# Designing a nanobody against a DUF4288 protein

Our target is a DUF4288 domain-containing protein from the Bacillaceae, possibly just one domain of it.

Here is its sequence: MENIYSVKLLFEHISSPESMPNKTFEETINIVRAAKIEDVDGLVKEHFKDVTYTNAFGEITTIKLVMILDIFELVDSLEKSLEFVEVYSHHIILDDEVFIEKGY

And here is our starting nanobody: QVQLVESGGGVVQAGGSLRLSCAASGSPVSFNDFAWYRQAPGNVRRLVAAISGGGSKTNYEDSVRGRFTISRDNAENTVSLQMNSLKPEDTAIYYCNVSRYIPSSQELYDSWGQGTQVTVSS

Modelled complex:
Amino acid sequence: MENIYSVKLLFEHISSPESMPNKTFEETINIVRAAKIEDVDGLVKEHFKDVTYTNAFGEITTIKLVMILDIFELVDSLEKSLEFVEVYSHHIILDDEVFIEKGY
Amino acid sequence: QVQLVESGGGVVQAGGSLRLSCAASGSPVSFNDFAWYRQAPGNVRRLVAAISGGGSKTNYEDSVRGRFTISRDNAENTVSLQMNSLKPEDTAIYYCNVSRYIPSSQELYDSWGQGTQVTVSS
Repeated sequence: MENIYSVKLLFEHISSPESMPNKTFEETINIVRAAKIEDVDGLVKEHFKDVTYTNAFGEITTIKLVMILDIFELVDSLEKSLEFVEVYSHHIILDDEVFIEKGY
Repeated sequence: QVQLVESGGGVVQAGGSLRLSCAASGSPVSFNDFAWYRQAPGNVRRLVAAISGGGSKTNYEDSVRGRFTISRDNAENTVSLQMNSLKPEDTAIYYCNVSRYIPSSQELYDSWGQGTQVTVSS
């Protein structure tokens, strides 16, 4: 039996300083099926190898998976409904800060 | 899914000017490179001009350098091609293009507009 995980991934986009003067990163959230959480890291790294392509200036751009930022096990069935399914959760615990000043 | 819509094509006399516009919608593309290509009848589609995501780098085909200017307006999500000193050999269908690499699908997606006709008469 396989479980469903969501993985928060960080990719770096690398090109020339003229085309990409600032370091550029992209976060994605992907769904992965695995038998156990210990398998997810290997599955992700095997799937997301370094990739290159030629940009509009004829330059090589490289896309690298930099790290797995988080792994979340889904408890909801995706077969029942896709409406408001919780695919990622992260607790933020604030010490001595006042969060309510923003009016929510 | 990026949708691209070109406008500004038409018929103009040699030596005249046109300004093409490409409106992008559907997904954020402000950091992606945009390009204009053109295709004359019986020929392959060829690069005319390109502009980087930040707008600081441009490139032009030799035959249009100094006559054409590519620019972008990220607030309006548009890319423009100002074409001056037009020649009959500039007659073609002009296409707007953006390429996006999507890590989730592991594919490079090219998005193209439907094209706009530019005809330069003598």

The target site we'll look at takes in helical H47, strand residues including F11, E26, V51, Y53, T54 and I63, and loop residues including F48, K49, A56 and F57. We number each chain sequentially, without an antibody numbering scheme.

Nothing here is measured in a lab: every structure, and the call on every effect, comes from computational prediction. Each step edits the template, meaning the best design so far. At the outset, the nanobody has no reliably predicted position on the target.

## The binder's CDR2 and CDR3

We begin with Q106N in CDR3. For this variant, we'd expect binding on par with the template's. The amide side chain gets shorter, but neither version docks convincingly, and we keep the starting sequence.

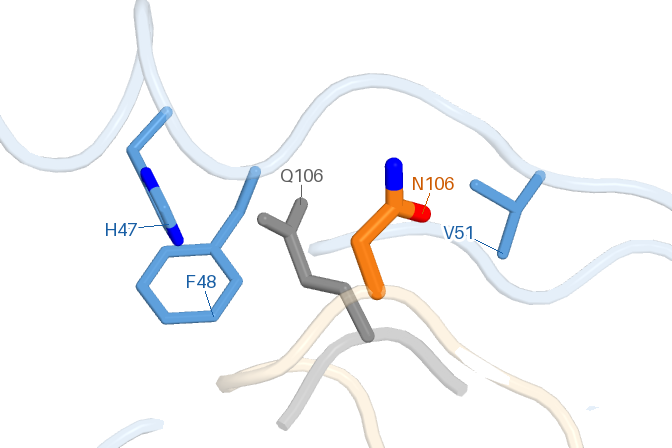
Q106N near target H47, F48 and V51, with the old side chain in gray, the new in orange and target residues in blue. Dashes in these pictures mark polar contacts in a single prediction; a bond that most other predictions lack is treated as absent in the text.

Next come T58M in CDR2 and S104Y in CDR3. There is reason to expect that they weaken binding. Two small hydroxyl-bearing residues become bulkier, but with no trustworthy pose, contacts can't tell us why that hurts.

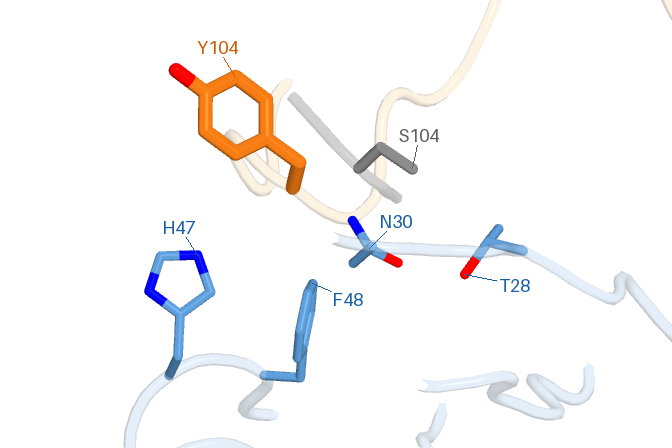
S104Y, with target T28, N30, H47 and F48.

Now take S52N, S56G and T58N, all in CDR2. This variant is predicted to bind about as well as the template. Trading three hydroxyls for two amides and a glycine leaves the placement uncertain, so the template stays.

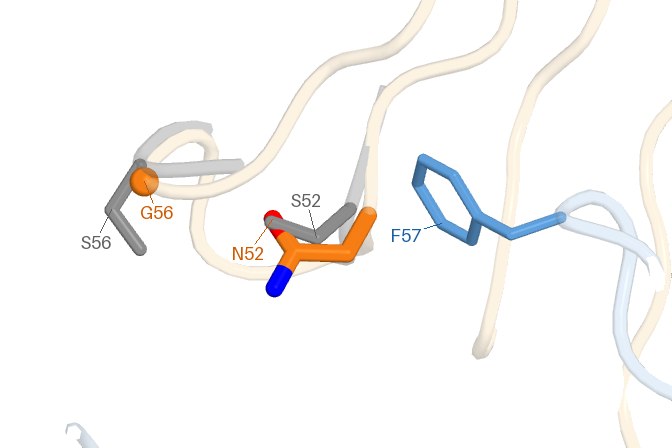
S52N and S56G beside target F57, with the old binder laid onto the new pose.

Applied to the template, K57H in CDR2 and S105L in CDR3 favor binding in the model. We now have a credible pose, with binder H57 against target F57 and L105 making no consistent contact. A ring may suit that phenylalanine better than a flexible, charged lysine, though we can't separate the two edits. Both go into the template.

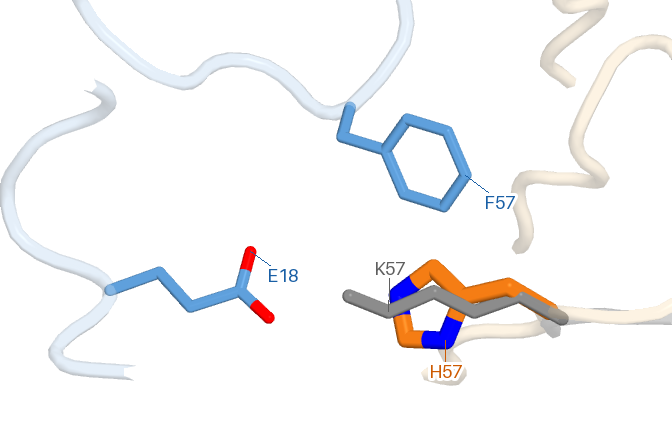
K57H with target E18 and F57, the old binder superposed on the new pose.

## CDR3 and the target's strands

Our next step combines S99T, Y101G and S104R, and the computed verdict is a large loss. In the template, binder S99 hydrogen-bonds to the target's T54 backbone and touches N55 and A56. Binder Y101 lies against target V51, Y53 and I63, and binder S104 hydrogen-bonds to target N30. The variant has no dependable pose. Stripping a ring from a hydrophobic patch is a plausible cause, but all three positions change together.

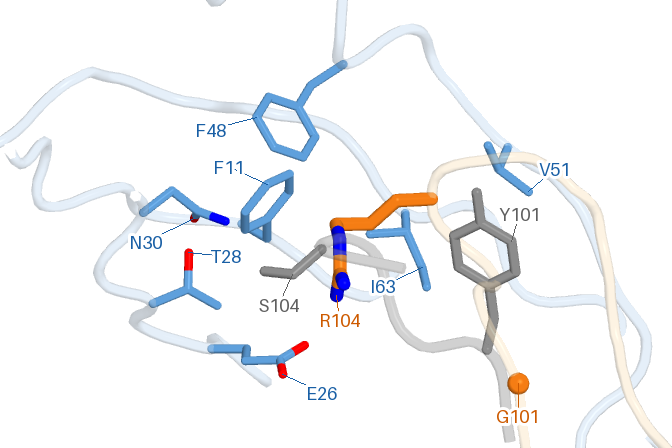
S104R and Y101G laid onto the earlier design's pose, among target F11, E26, T28, N30, F48, V51 and I63.

The CDR3 combination Y101W, Q106N and L108V is predicted to be favorable for binding. The pose shifts. Tryptophan keeps tyrosine's contact with target I63 and exchanges V51 and Y53 for F11, E26, T28 and F48, a largely nonpolar surface that may suit a broader ring. Binder Q106 touches target H47 and bonds to its backbone; N106 does both and adds the K49 backbone and F48. Valine, like leucine, rests on target Y53.

Elsewhere, the binder's P103 and S104 backbones gain hydrogen bonds to target H47, and binder A50 meets target A56. Binder Y37 loses its bond to the A56 backbone, and S99 loses its T54 bond and N55 contact. We carry all three edits forward without crediting any one; remember that Q106N alone made little difference in the starting design.

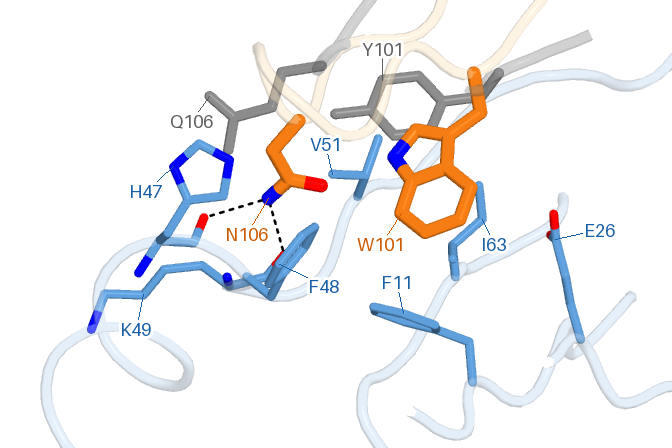
Y101W and Q106N, with target F11, E26, H47, F48, K49, V51 and I63.

## The target's stretch from Y53 to F57

For the variant with D33M in CDR1 and V108E in CDR3, we'd expect far weaker binding. The template's D33 and V108 sit against target F57 and Y53 respectively, and the variant can't be placed with confidence. A charge may be unwelcome where valine covers an aromatic ring, though methionine could share the blame.

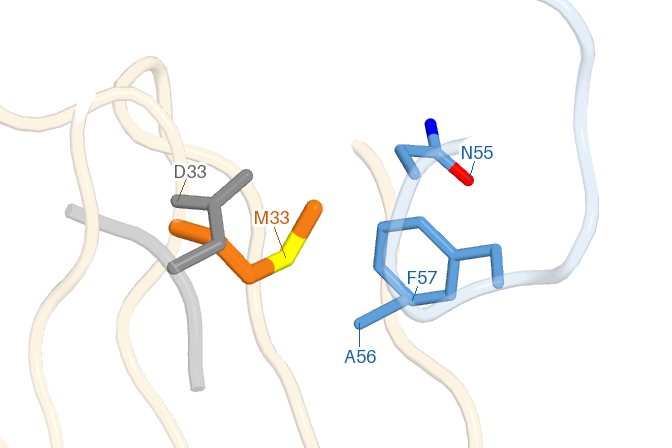
D33M beside target N55, A56 and F57.

Now S99R, by itself in CDR3. There is reason to expect stronger binding. Serine only grazes target Y53 and T54, whereas arginine packs against Y53 and hydrogen-bonds to the T54 backbone. It presumably has the length to lie along the ring while offering a donor to the backbone. The credit is clear this time, and R99 joins the template.

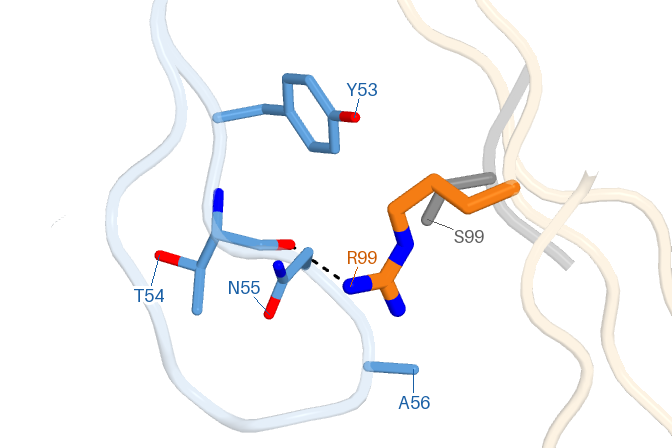
S99R, with target Y53, T54, N55 and A56.

With I51V in CDR2, plus R99K and V108A in CDR3, the nanobody is predicted to be a far worse binder. Binder position 51 just brushes target F57 either way, and both CDR3 positions still meet Y53. Lysine, however, lacks arginine's bond to the T54 backbone, so positive charge alone may be insufficient. Alanine also offers less surface than valine. These small differences don't fully explain so large a drop.

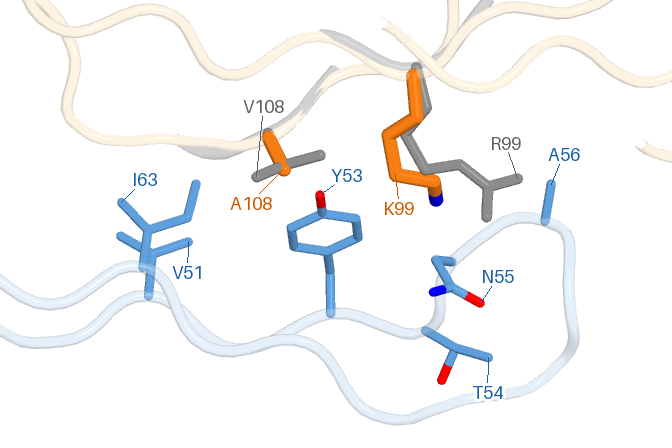
R99K and V108A, with target V51, Y53, T54, N55, A56 and I63.

## Around target H47 and F57

Applied to the template, S104V in CDR3 is roughly binding-neutral in the prediction. This binder position hydrogen-bonds to target H47 through its backbone, which valine does just as serine does. That probably explains why the hydroxyl is dispensable. We keep serine.

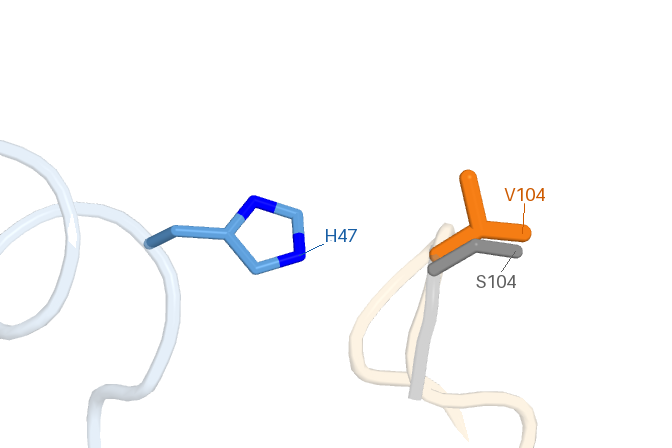
S104V next to target H47.

Then we have D33E in CDR1 with P103G in CDR3, and the modelled verdict is a loss. Glutamate gives up aspartate's contact with target F57, touching N55 and bonding to the A56 backbone instead. Glycine retains proline's backbone bond to target H47 but loses its packing on F48, and likely loosens the loop. Two aromatic contacts go, and the new hydrogen bond apparently doesn't compensate.

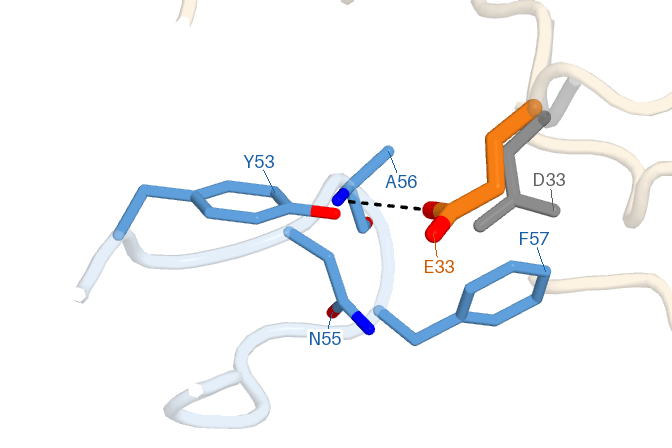
D33E, with target Y53, N55, A56 and F57.

D33G in CDR1 together with S104M in CDR3 is predicted to be highly unfavorable. The nanobody adopts a different pose, where neither residue holds a lasting contact: both the packing on target F57 and the backbone bond to H47 are gone. Since valine is tolerated at 104, we might suspect glycine, but methionine's extra length could matter too.

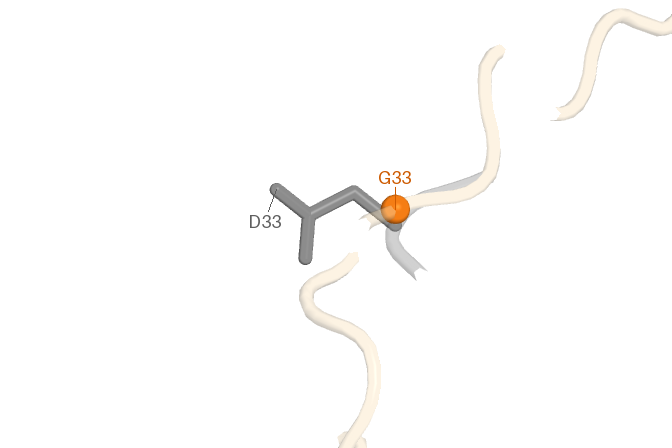
D33G, with the old binder laid onto the new pose and no target residue near enough to draw.

For D33Y, N59D and P103Y, one edit in each CDR, we'd expect weaker binding than the template's. Again the pose is different. Binder Y103 hydrogen-bonds to the target's H47 backbone and packs against H47, F48 and V51, a wider reach than proline's. Yet binder positions 33 and 59 both let go of target F57. Extra contact at one end seemingly fails to offset losses at the other.

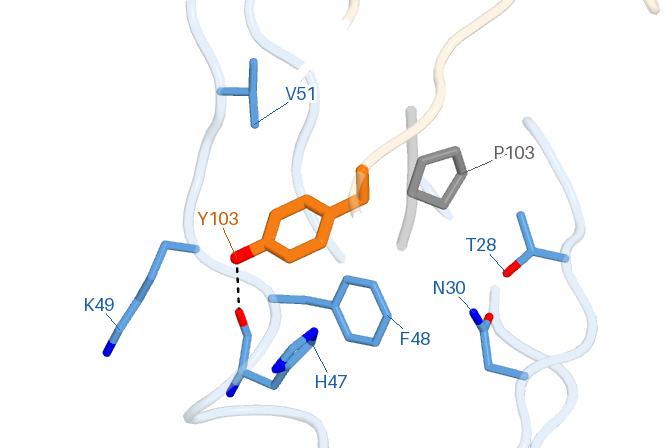
P103Y, with target T28, N30, H47, F48, K49 and V51.

Consider D33E, T58D and V108L, again spanning the three CDRs. There is reason to expect that they weaken binding. This time glutamate keeps target F57, while touching A56 and bonding to its backbone. Binder position 58 stays at the fringe of F57, and leucine adds target V51 to Y53. Target A56 also gains binder L47 and a backbone bond from N59, while losing A50. Mostly we see gains, so the contacts don't explain this result.

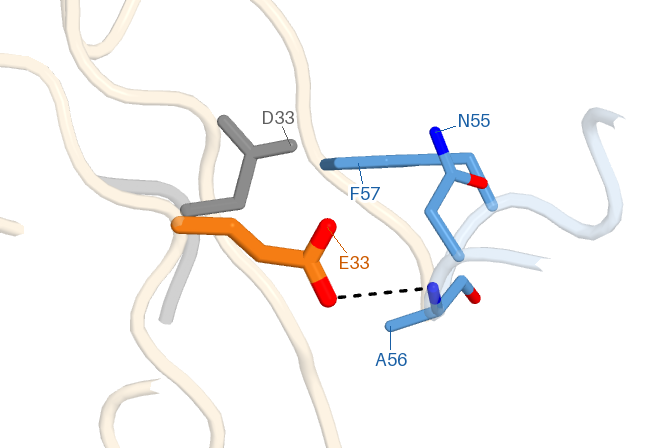
D33E beside target N55, A56 and F57.

With N106L and V108Y in CDR3, we have a predicted binder far worse than the template, and no reliable pose. Leucine's side chain cannot hydrogen-bond, which may forfeit asparagine's hold on the target's H47 and K49 backbone. Tyrosine may also be too bulky where valine meets target Y53. Either could be responsible.

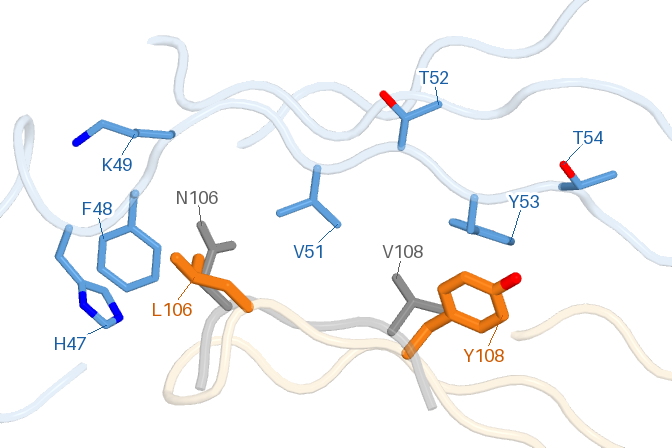
N106L and V108Y, with target H47, F48, K49, V51, T52, Y53 and T54.

Applied to the template, R99N and V108A in CDR3 disfavor binding in the model. Both residues still touch target Y53, and binder A35 picks up target A56, but asparagine, like lysine, misses the T54 backbone bond. Both variants also contain V108A, so the missing bond and the smaller side chain remain joint suspects.

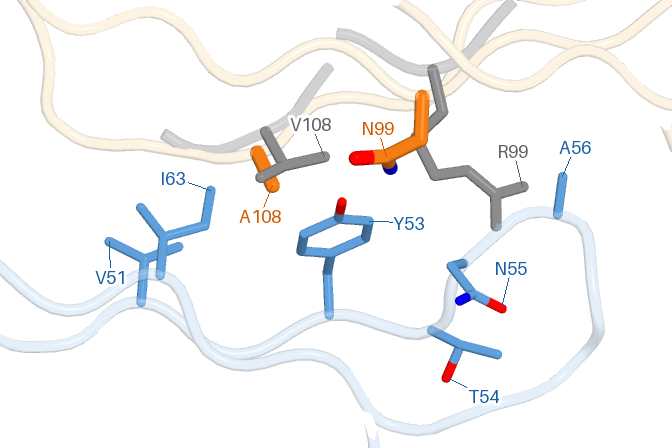
R99N and V108A, with target V51, Y53, T54, N55, A56 and I63.

## What this target wants

The best design overall carries K57H, S99R, Y101W, S105L, Q106N and L108V. Its interface is confidently modelled, and it is predicted to bind far better than the start.

Here is its sequence: QVQLVESGGGVVQAGGSLRLSCAASGSPVSFNDFAWYRQAPGNVRRLVAAISGGGSHTNYEDSVRGRFTISRDNAENTVSLQMNSLKPEDTAIYYCNVRRWIPSLNEVYDSWGQGTQVTVSS

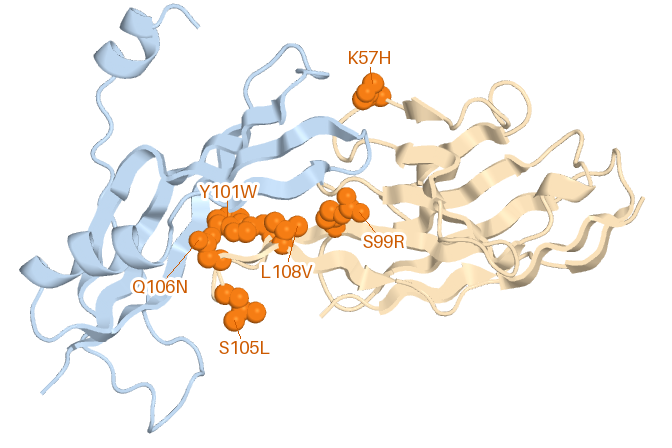
The final complex, with the target pale blue, the binder pale orange and side chains that differ from the start as orange spheres.

The predictions favor a binder that covers the target's aromatic residues and hydrogen-bonds to its backbone. In CDR3, that means a large ring at 101, against target F11, E26, F48 and I63. It means arginine at 99, for Y53 and the T54 backbone, our one gain from a lone edit. Asparagine at 106 engages the H47 and K49 backbone, and a compact hydrophobic valine at 108 rests on Y53. Proline at 103 meets F48, while 104 works through its backbone and accepts serine or valine.

At the other end, binder D33, A50, S52, H57 and N59 surround target F57, and the predictions favor leaving that mostly small or polar cluster intact. Every variant replacing D33 fares worse, though always alongside other edits. With the same caution, avoid glycine at 101 or 103, lysine or asparagine at 99, leucine at 106, and charge, bulk or alanine at 108.